Q: What chemical problem does this site pose for a binder?

A: The target is a DUF6634 family protein from Alphaproteobacteria, possibly a single domain of it. Its strands and loops mix greasy side chains with polar and charged ones, so a binder has to cover the first kind without leaving the second buried and unpaired. All structures and binding effects here are computed, and none is measured.

Q: The target sequence is: MARRYTTELVSLYNQALDAVEQRDKFDLGAAPVLTGYVSVKVPTGRIFMFGNATDHPLLGNTLISTSDLVWLDHDVKIARTVSRFYRIEAKADFPKGSLVAAGYLWGRVLGDEELQCMLRENADRFRKLMN

The starting nanobody is: QVQLVESGGGLVQPGGSLRLSCAASGFTFILLSMGWYRQAPGKQRELVARFTVLGGTNYADSVKGRFTISGDNAKNTVYLQMNSLKPEDTAVYYCNAKATPEGYDDIQEDYWGQGTQVTVSS

A model of the two together, with the target as the first chain:
Amino acid sequence: MARRYTTELVSLYNQALDAVEQRDKFDLGAAPVLTGYVSVKVPTGRIFMFGNATDHPLLGNTLISTSDLVWLDHDVKIARTVSRFYRIEAKADFPKGSLVAAGYLWGRVLGDEELQCMLRENADRFRKLMN
Amino acid sequence: QVQLVESGGGLVQPGGSLRLSCAASGFTFILLSMGWYRQAPGKQRELVARFTVLGGTNYADSVKGRFTISGDNAKNTVYLQMNSLKPEDTAVYYCNAKATPEGYDDIQEDYWGQGTQVTVSS
Repeated sequence: MARRYTTELVSLYNQALDAVEQRDKFDLGAAPVLTGYVSVKVPTGRIFMFGNATDHPLLGNTLISTSDLVWLDHDVKIARTVSRFYRIEAKADFPKGSLVAAGYLWGRVLGDEELQCMLRENADRFRKLMN
Repeated sequence: QVQLVESGGGLVQPGGSLRLSCAASGFTFILLSMGWYRQAPGKQRELVARFTVLGGTNYADSVKGRFTISGDNAKNTVYLQMNSLKPEDTAVYYCNAKATPEGYDDIQEDYWGQGTQVTVSS
């Protein structure tokens, strides 16, 4: 009923969008790798990734959940969460629309085209919330 | 601030059953896993049962076939159904969650409840 997003999340999301626009200034080859990943939408409309991280600067080599997914490019195999860039490999083989556990909430696995549509909508939404 | 509150422990005879509950509040929105650990006096804390967001479940060999982990998303609650209890199951049972704090980083932290005692009478 109330706001779905804190002021801090709005700020971090917009910083991540700025980083995506300026991605050529980052050493993306040094980004941690996320393999066997899945993108999941939870009932609040937020989108996250889950997968096996390699060379994560804080977590090392382990299964992780990410902060909010902001941007993903299937062609260059790079994703941006509110926290960092990831190199992505070997998407998990879940049928589009499958339900998976996402914390206390069941989330819906997003197929590639729906994911891009929702990320575009979220980018527009978060840019407006910043104004 | 995530809070995990266990309930359902108690004294039970061998062969009996108990159902533990862990109610979560304070909103961790990105859970990697939730589960149950136990610690008997003089022993290290050990995994009992856990599930992850990707659908895997793990049980300690000593409880396979007797214990079942489940969840109720509407109540933000995880359960441990404990059947065919043995004196060796006597321990403090702790609820655990691995989660990313809301919205800020991909950091995963462990959150623990304060524990609930399960005693299987000798």

Numbering runs sequentially along each chain, with no antibody scheme. What does the binder swap Thr52Asp do?

A: Thr52 is in CDR2, with no contacts to assign because the starting design has no reliable pose. The mutant is predicted to strengthen binding greatly and becomes the parent sequence. A pose emerges with Asp52 against target Leu63, though that contact does not explain why a carboxylate helps.

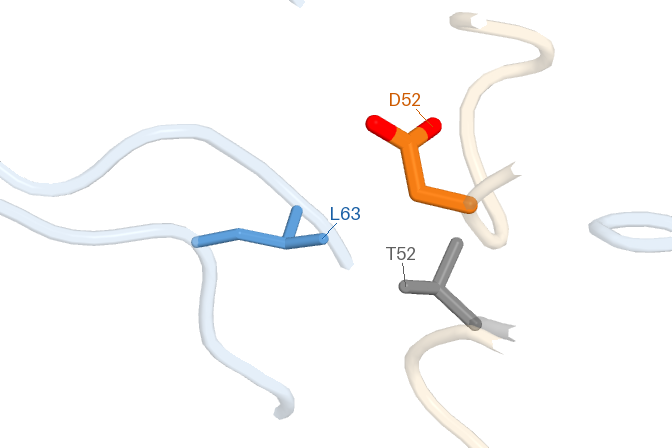
Thr52Asp beside target Leu63, with the old side chain gray, the new one orange and target residues blue. Dashes in these pictures mark polar contacts in a single prediction; some don't hold up in repeat predictions, and the text doesn't count them.

Q: What about Leu31Ile/Glu102Asp?

A: Leu31 in CDR1 grazes target Tyr104 and Leu105, while Glu102 in CDR3 hydrogen-bonds to target Thr44 and rests on Phe48. The pair is predicted to be beneficial, and both swaps carry forward. In a shifted pose, Ile31 meets target Gly103, and Asp102 forms a salt bridge with target Arg46 and a hydrogen bond with target Tyr104. Binder Asp105 also gains a hydrogen bond to target Tyr86. The shorter acid may fit its partners better, but neither swap is tested alone.

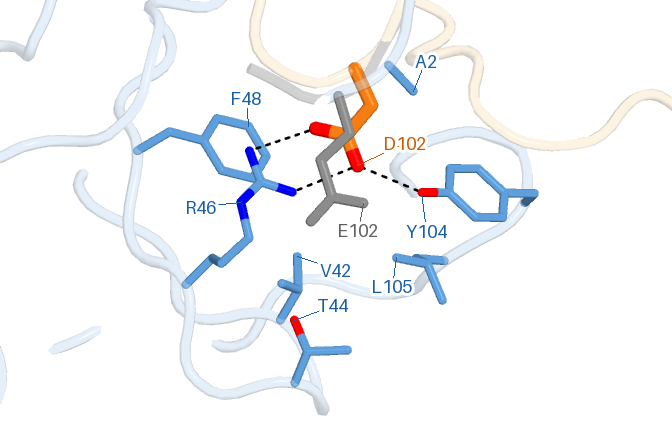
Glu102Asp with target Thr44, Arg46, Phe48 and Tyr104.

Q: How does Leu54Ser/Tyr104Ala fare?

A: Leu54 in CDR2 lies against target Phe50, Leu63 and Phe94, and the binder's Tyr104 in CDR3 skims target Arg3, Ser65 and Thr66. By the model, this mutant is far less likely to bind, so the parent sequence stays. No dependable pose remains. Both swaps remove large side chains, and serine probably leaves the greasy patch uncovered.

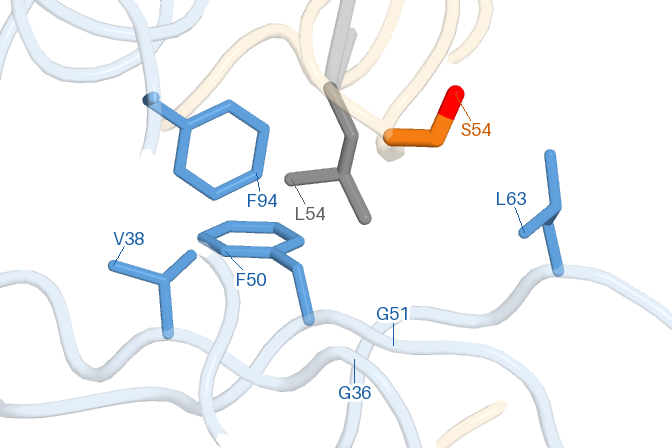
Leu54Ser with target Phe50, Leu63 and Phe94.

Q: And Phe27Ile/Phe29His/Asp105Leu?

A: In CDR1, Phe27 rests on target Tyr104, which Phe29 only brushes. Asp105 in CDR3 forms a salt bridge with target Arg84 and hydrogen bonds with His56, Ser83 and Tyr86. The modelled interaction gets much weaker, and the swaps are dropped. Ile27 keeps its contact, but His29 and Leu105 hold none. Leucine cannot supply the acid's polar bonds, a plausible cause among the three changes.

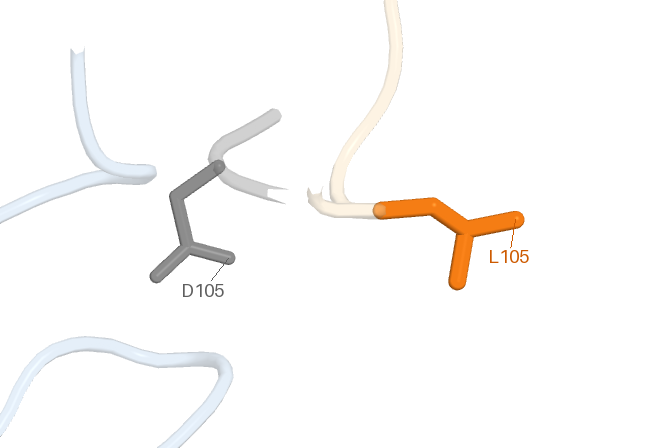
Asp105Leu, with the old binder laid onto the new pose and no target residue drawn.

Q: What happens with Gly26Tyr/Phe27Val/Gly103Ile?

A: Gly26 in CDR1 just reaches target Tyr104, where Phe27 packs, and the binder's Gly103 in CDR3 lightly touches target Arg46 and Ser67. The mutant is predicted to destabilize the complex severely and is set aside. Tyr26 takes up the tyrosine contact that Val27 loses, and Ile103 meets target Glu8. A branched side chain may disturb a loop shaped around glycine, although the swaps cannot be separated.

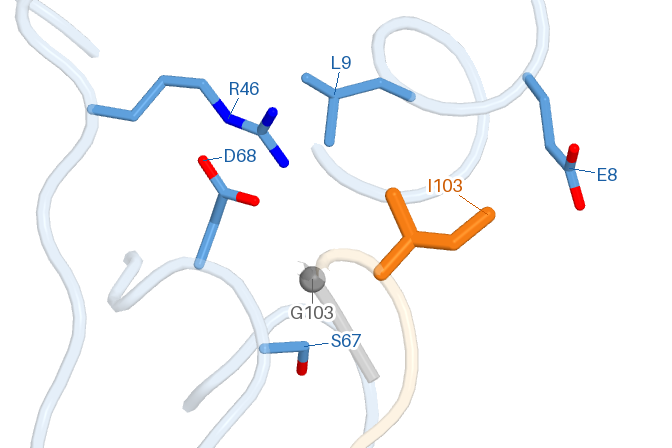
Gly103Ile with target Glu8, Arg46, Ser67 and Asp68.

Q: What does Thr28Pro/Asp52His/Ile107Phe do?

A: Asp52 sits on target Leu63, Thr28 in CDR1 grazes target Tyr104, and Ile107 in CDR3 grazes target Leu59. The combination is predicted to be strongly deleterious and is not kept. His52 and Phe107 retain those neighbors while Pro28 loses touch. The pose moves, and binder Asp102 lets go of target Tyr104. It is unclear which swap is responsible.

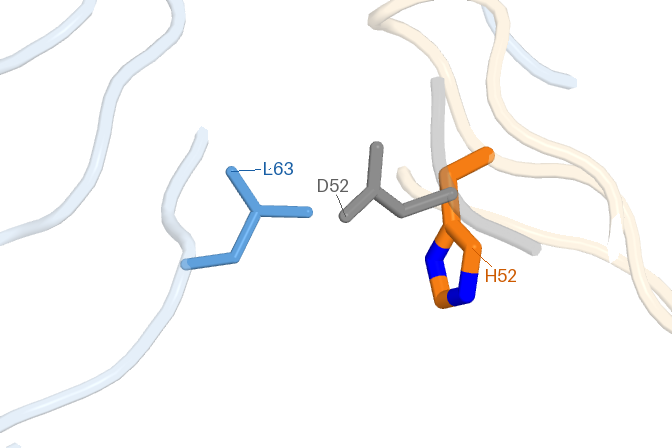
Asp52His beside target Leu63.

Q: What about Leu54Gln alone?

A: Leu54 covers target Phe50, Leu63 and Phe94. This swap is predicted to weaken binding sharply, so leucine stays. Gln54 hydrogen-bonds to target Asn52 and the backbone of Gly36 and still touches Leu63, but it leaves both aromatic rings. The new polar bonds apparently cannot repay the lost hydrophobic packing.

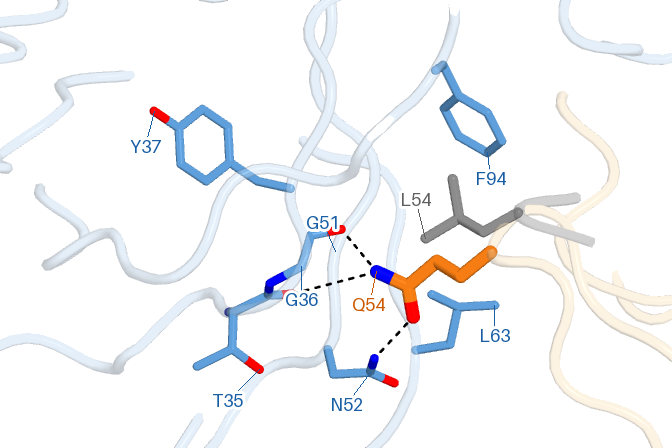
Leu54Gln with target Gly36, Asn52, Leu63 and Phe94.

Q: How does Asp106Val turn out?

A: Asp106 in CDR3 leans on target Leu58. The mutant is far less likely to bind, by the model, and is discarded. It has no reliable pose. Valine might seem a natural partner for leucine, so the contact does not explain this; the acid may support the loop's shape or charge.

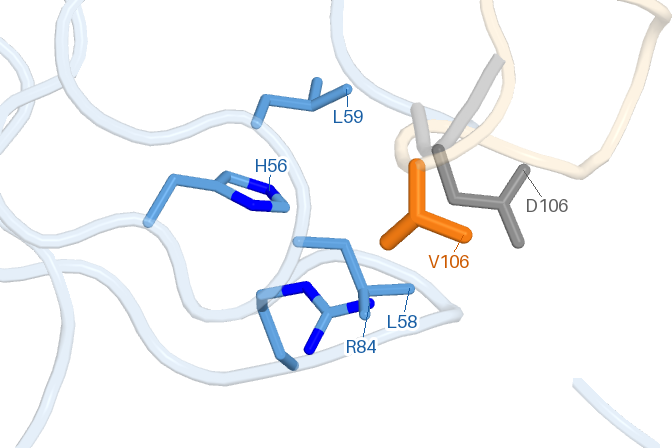
Asp106Val with target His56, Leu58, Leu59 and Arg84.

Q: And Ile30Val/Thr100Ser?

A: Ile30 in CDR1 packs against target Phe50, and Thr100 in CDR3 skims target Ser65. The pair is predicted to be deleterious, though less drastically, and the parent sequence stands. Both new residues keep the same partners. Each is one methyl group smaller, so the fit may simply be looser.

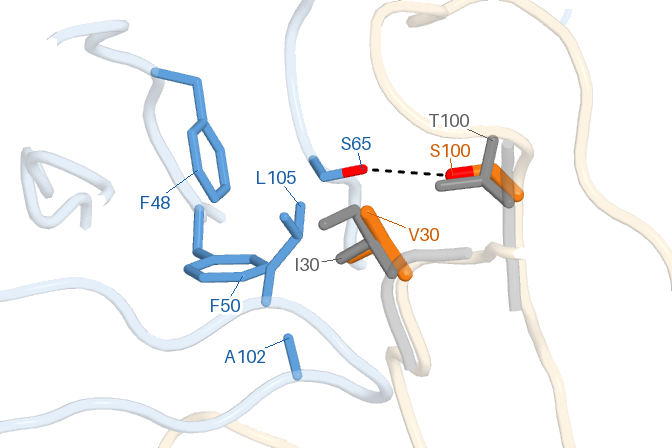
Ile30Val and Thr100Ser with target Phe48, Phe50 and Ser65.

Q: What does Leu54Phe give?

A: Leucine again starts against target Phe50, Leu63 and Phe94. The modelled interaction gets much weaker, and the swap is rejected. Phe54 keeps all three partners and adds target Val38 and Gly51, so the contacts alone do not explain the loss. Taken with the serine and glutamine mutants, it suggests that leucine's size and shape matter as well as its greasiness.

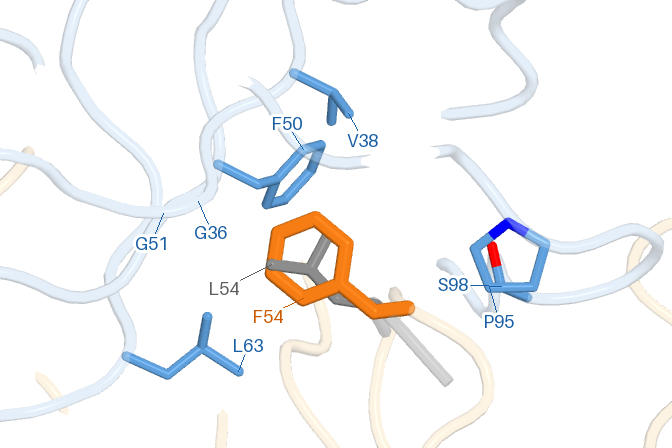
Leu54Phe with target Val38, Phe50, Gly51 and Leu63.

Q: What about Phe51Leu/Pro101Arg/Glu109Tyr?

A: Phe51 in CDR2 and Pro101 and Glu109 in CDR3 have no lasting contact with the target. The mutant is predicted to stabilize the complex and becomes the parent sequence. Of the new residues, only Arg101 even brushes the target, at Met1. Elsewhere, binder Asp105 rearranges its bonding to target His56, framework Asn76 packs on target Gly103, and binder Asp106 leaves target Leu58. The benefit is probably indirect and cannot be assigned to one swap.

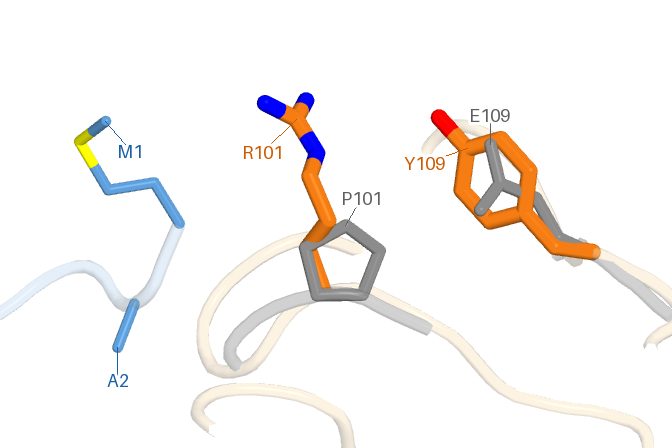
Pro101Arg and Glu109Tyr with target Met1 and Ala2.

Q: How does Thr28Pro/Asp52Val fare?

A: Thr28 now rests on target Ala2, and Asp52 on target Leu63. The pair is predicted to weaken binding greatly and is dropped. No trustworthy pose is found. Valine resembles the original threonine in shape, which hints at a preference for aspartate, but the proline could also be responsible.

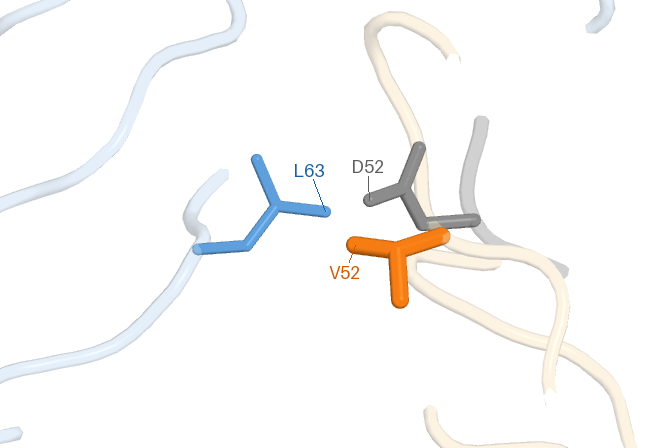
Asp52Val beside target Leu63, with the mutant laid onto the earlier design's pose.

Q: And Asp105Met?

A: Asp105 hydrogen-bonds to target His56, Ser83 and Tyr86 and pairs with Arg84. The swap is predicted to be strongly deleterious, so aspartate stays. The pose shifts and Met105 has no stable contact. Binder Asp106 takes over the salt bridge to target Arg84, but that seemingly cannot replace the whole network.

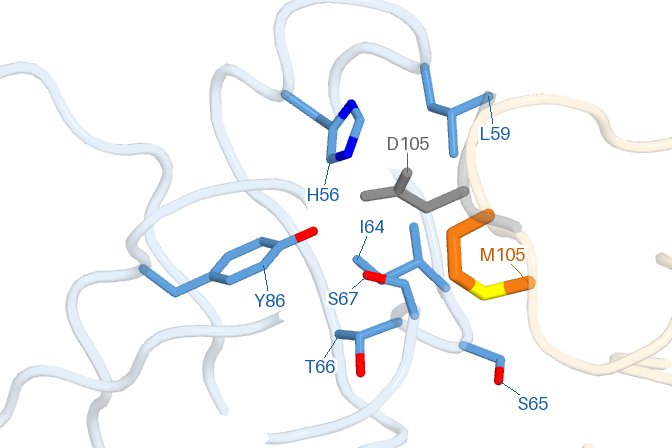
Asp105Met with target His56, Ser65, Thr66 and Tyr86.

Q: What happens with Gly103Val?

A: The binder's Gly103 lies lightly against target Arg3, Arg46, Ser67 and Asp68. By the model, the mutant is much less likely to bind, and it is not kept. Val103 makes only glancing contacts, while binder Phe27 and Asp102 lose interactions with target Tyr104. As with isoleucine, the loop may lack room for a side chain or need glycine's backbone freedom.

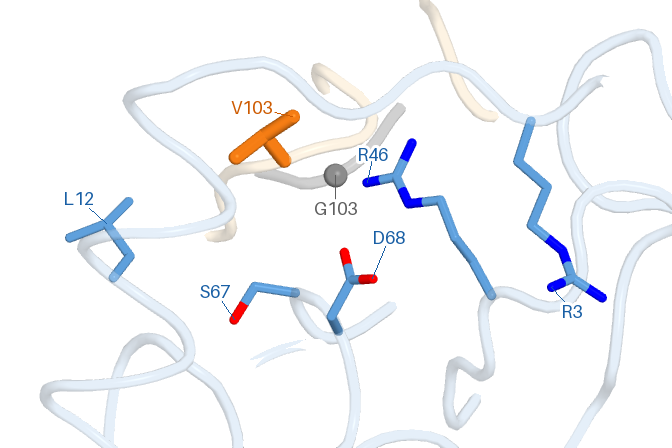
Gly103Val with target Arg3, Arg46, Ser67 and Asp68.

Q: What does Asp105Gly do?

A: The aspartate holds target His56, Ser83, Arg84 and Tyr86. This swap is predicted to destabilize the complex greatly and is discarded. Gly105 merely skims target Leu59 and Ser65, and binder Asp106 again pairs with target Arg84. Since both glycine and methionine lose out, the missing carboxylate is a likelier cause than bulk.

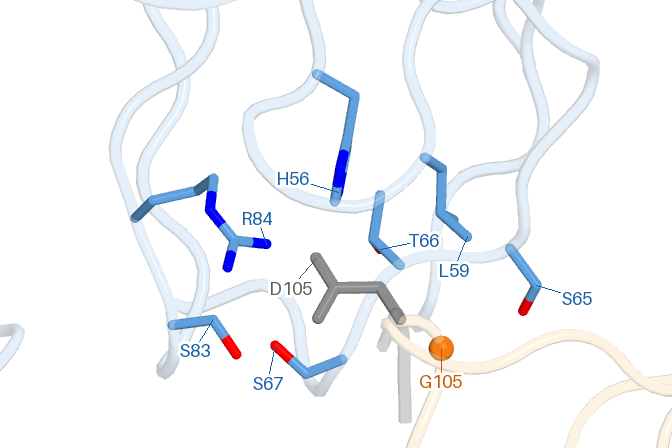
Asp105Gly with target His56, Ser83 and Arg84.

Q: What about Tyr104Asn?

A: The binder's Tyr104 packs against target Arg3. The modelled interaction gets far weaker, so tyrosine stays. Asn104 leaves the arginine and only grazes target Ser65. A broad ring probably offers arginine a surface that a small amide cannot, which also fits the earlier mutant containing alanine here.

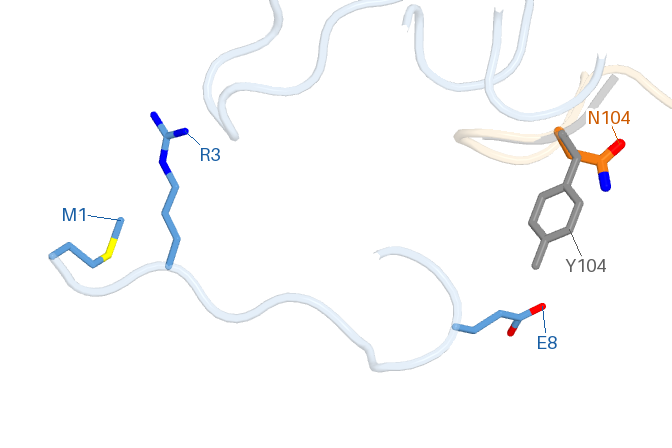
Tyr104Asn with target Met1, Arg3 and Glu8.

Q: And Gly26Asn/Gly103Pro/Asp105Tyr?

A: Binder Gly26 brushes target Tyr104, binder Gly103 sits near target Arg46 and Ser67, and Asp105 holds its polar cluster around target Arg84. The mutant is predicted to weaken binding sharply, leaving the parent sequence unchanged. Asn26 loses touch, Pro103 and Tyr105 make only faint contacts, and binder Asp102 parts from target Arg46 and Tyr104. Both acidic anchors are gone, which likely explains much of the loss.

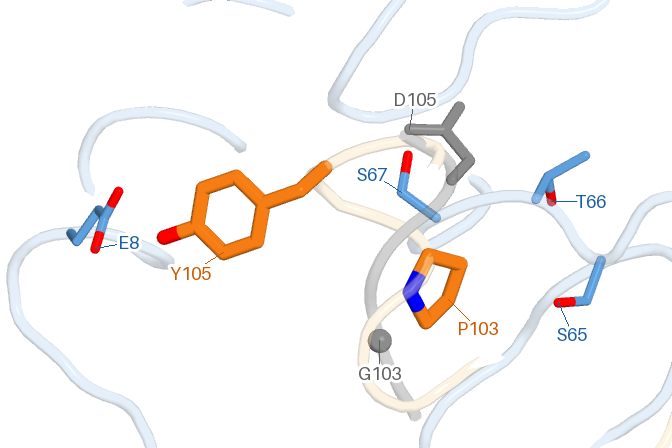
Asp105Tyr and Gly103Pro with target Glu8, Ser65, Thr66 and Ser67, the old binder laid onto the new pose.

Q: Which design comes out best overall?

A: The one carrying Leu31Ile/Phe51Leu/Thr52Asp/Pro101Arg/Glu102Asp/Glu109Tyr. It has a confidently modelled interface and is predicted to bind far better than the start.

Its sequence is: QVQLVESGGGLVQPGGSLRLSCAASGFTFIILSMGWYRQAPGKQRELVARLDVLGGTNYADSVKGRFTISGDNAKNTVYLQMNSLKPEDTAVYYCNAKATRDGYDDIQYDYWGQGTQVTVSS

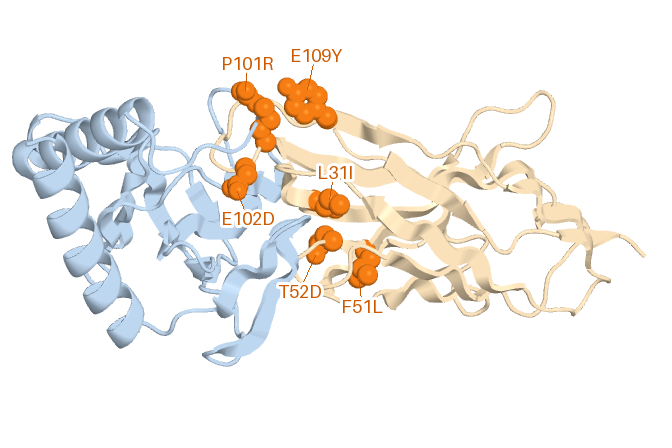
The final complex, with the target pale blue, the binder pale orange and side chains that differ from the start as orange spheres.

Q: What does this target want from a binder?

A: The predictions favor an aliphatic patch alongside two acidic anchors. Binder Ile30, Leu32, Val53 and Leu54 cover target Phe50, with leucine preferred at 54, where it also reaches target Phe94. In CDR3, Asp105 bonds to target His56, Ser83, Arg84 and Tyr86, while Asp102 engages target Arg46 and Tyr104. Between those acids, the model favors glycine at 103 and a tyrosine at 104 lying against target Arg3. Binder Phe27 and framework Ala74 and Asn76 extend the interface over target Gly103, Tyr104 and Trp106. Aspartate is also favored at binder positions 52 and 106, for reasons the contacts leave open.

The predictions argue against removing the acid at binder position 105, adding a side chain at 103, shrinking 104, or making 54 polar or aromatic. They also warn against judging a swap by its new contacts alone, since added contacts can accompany weaker modelled binding.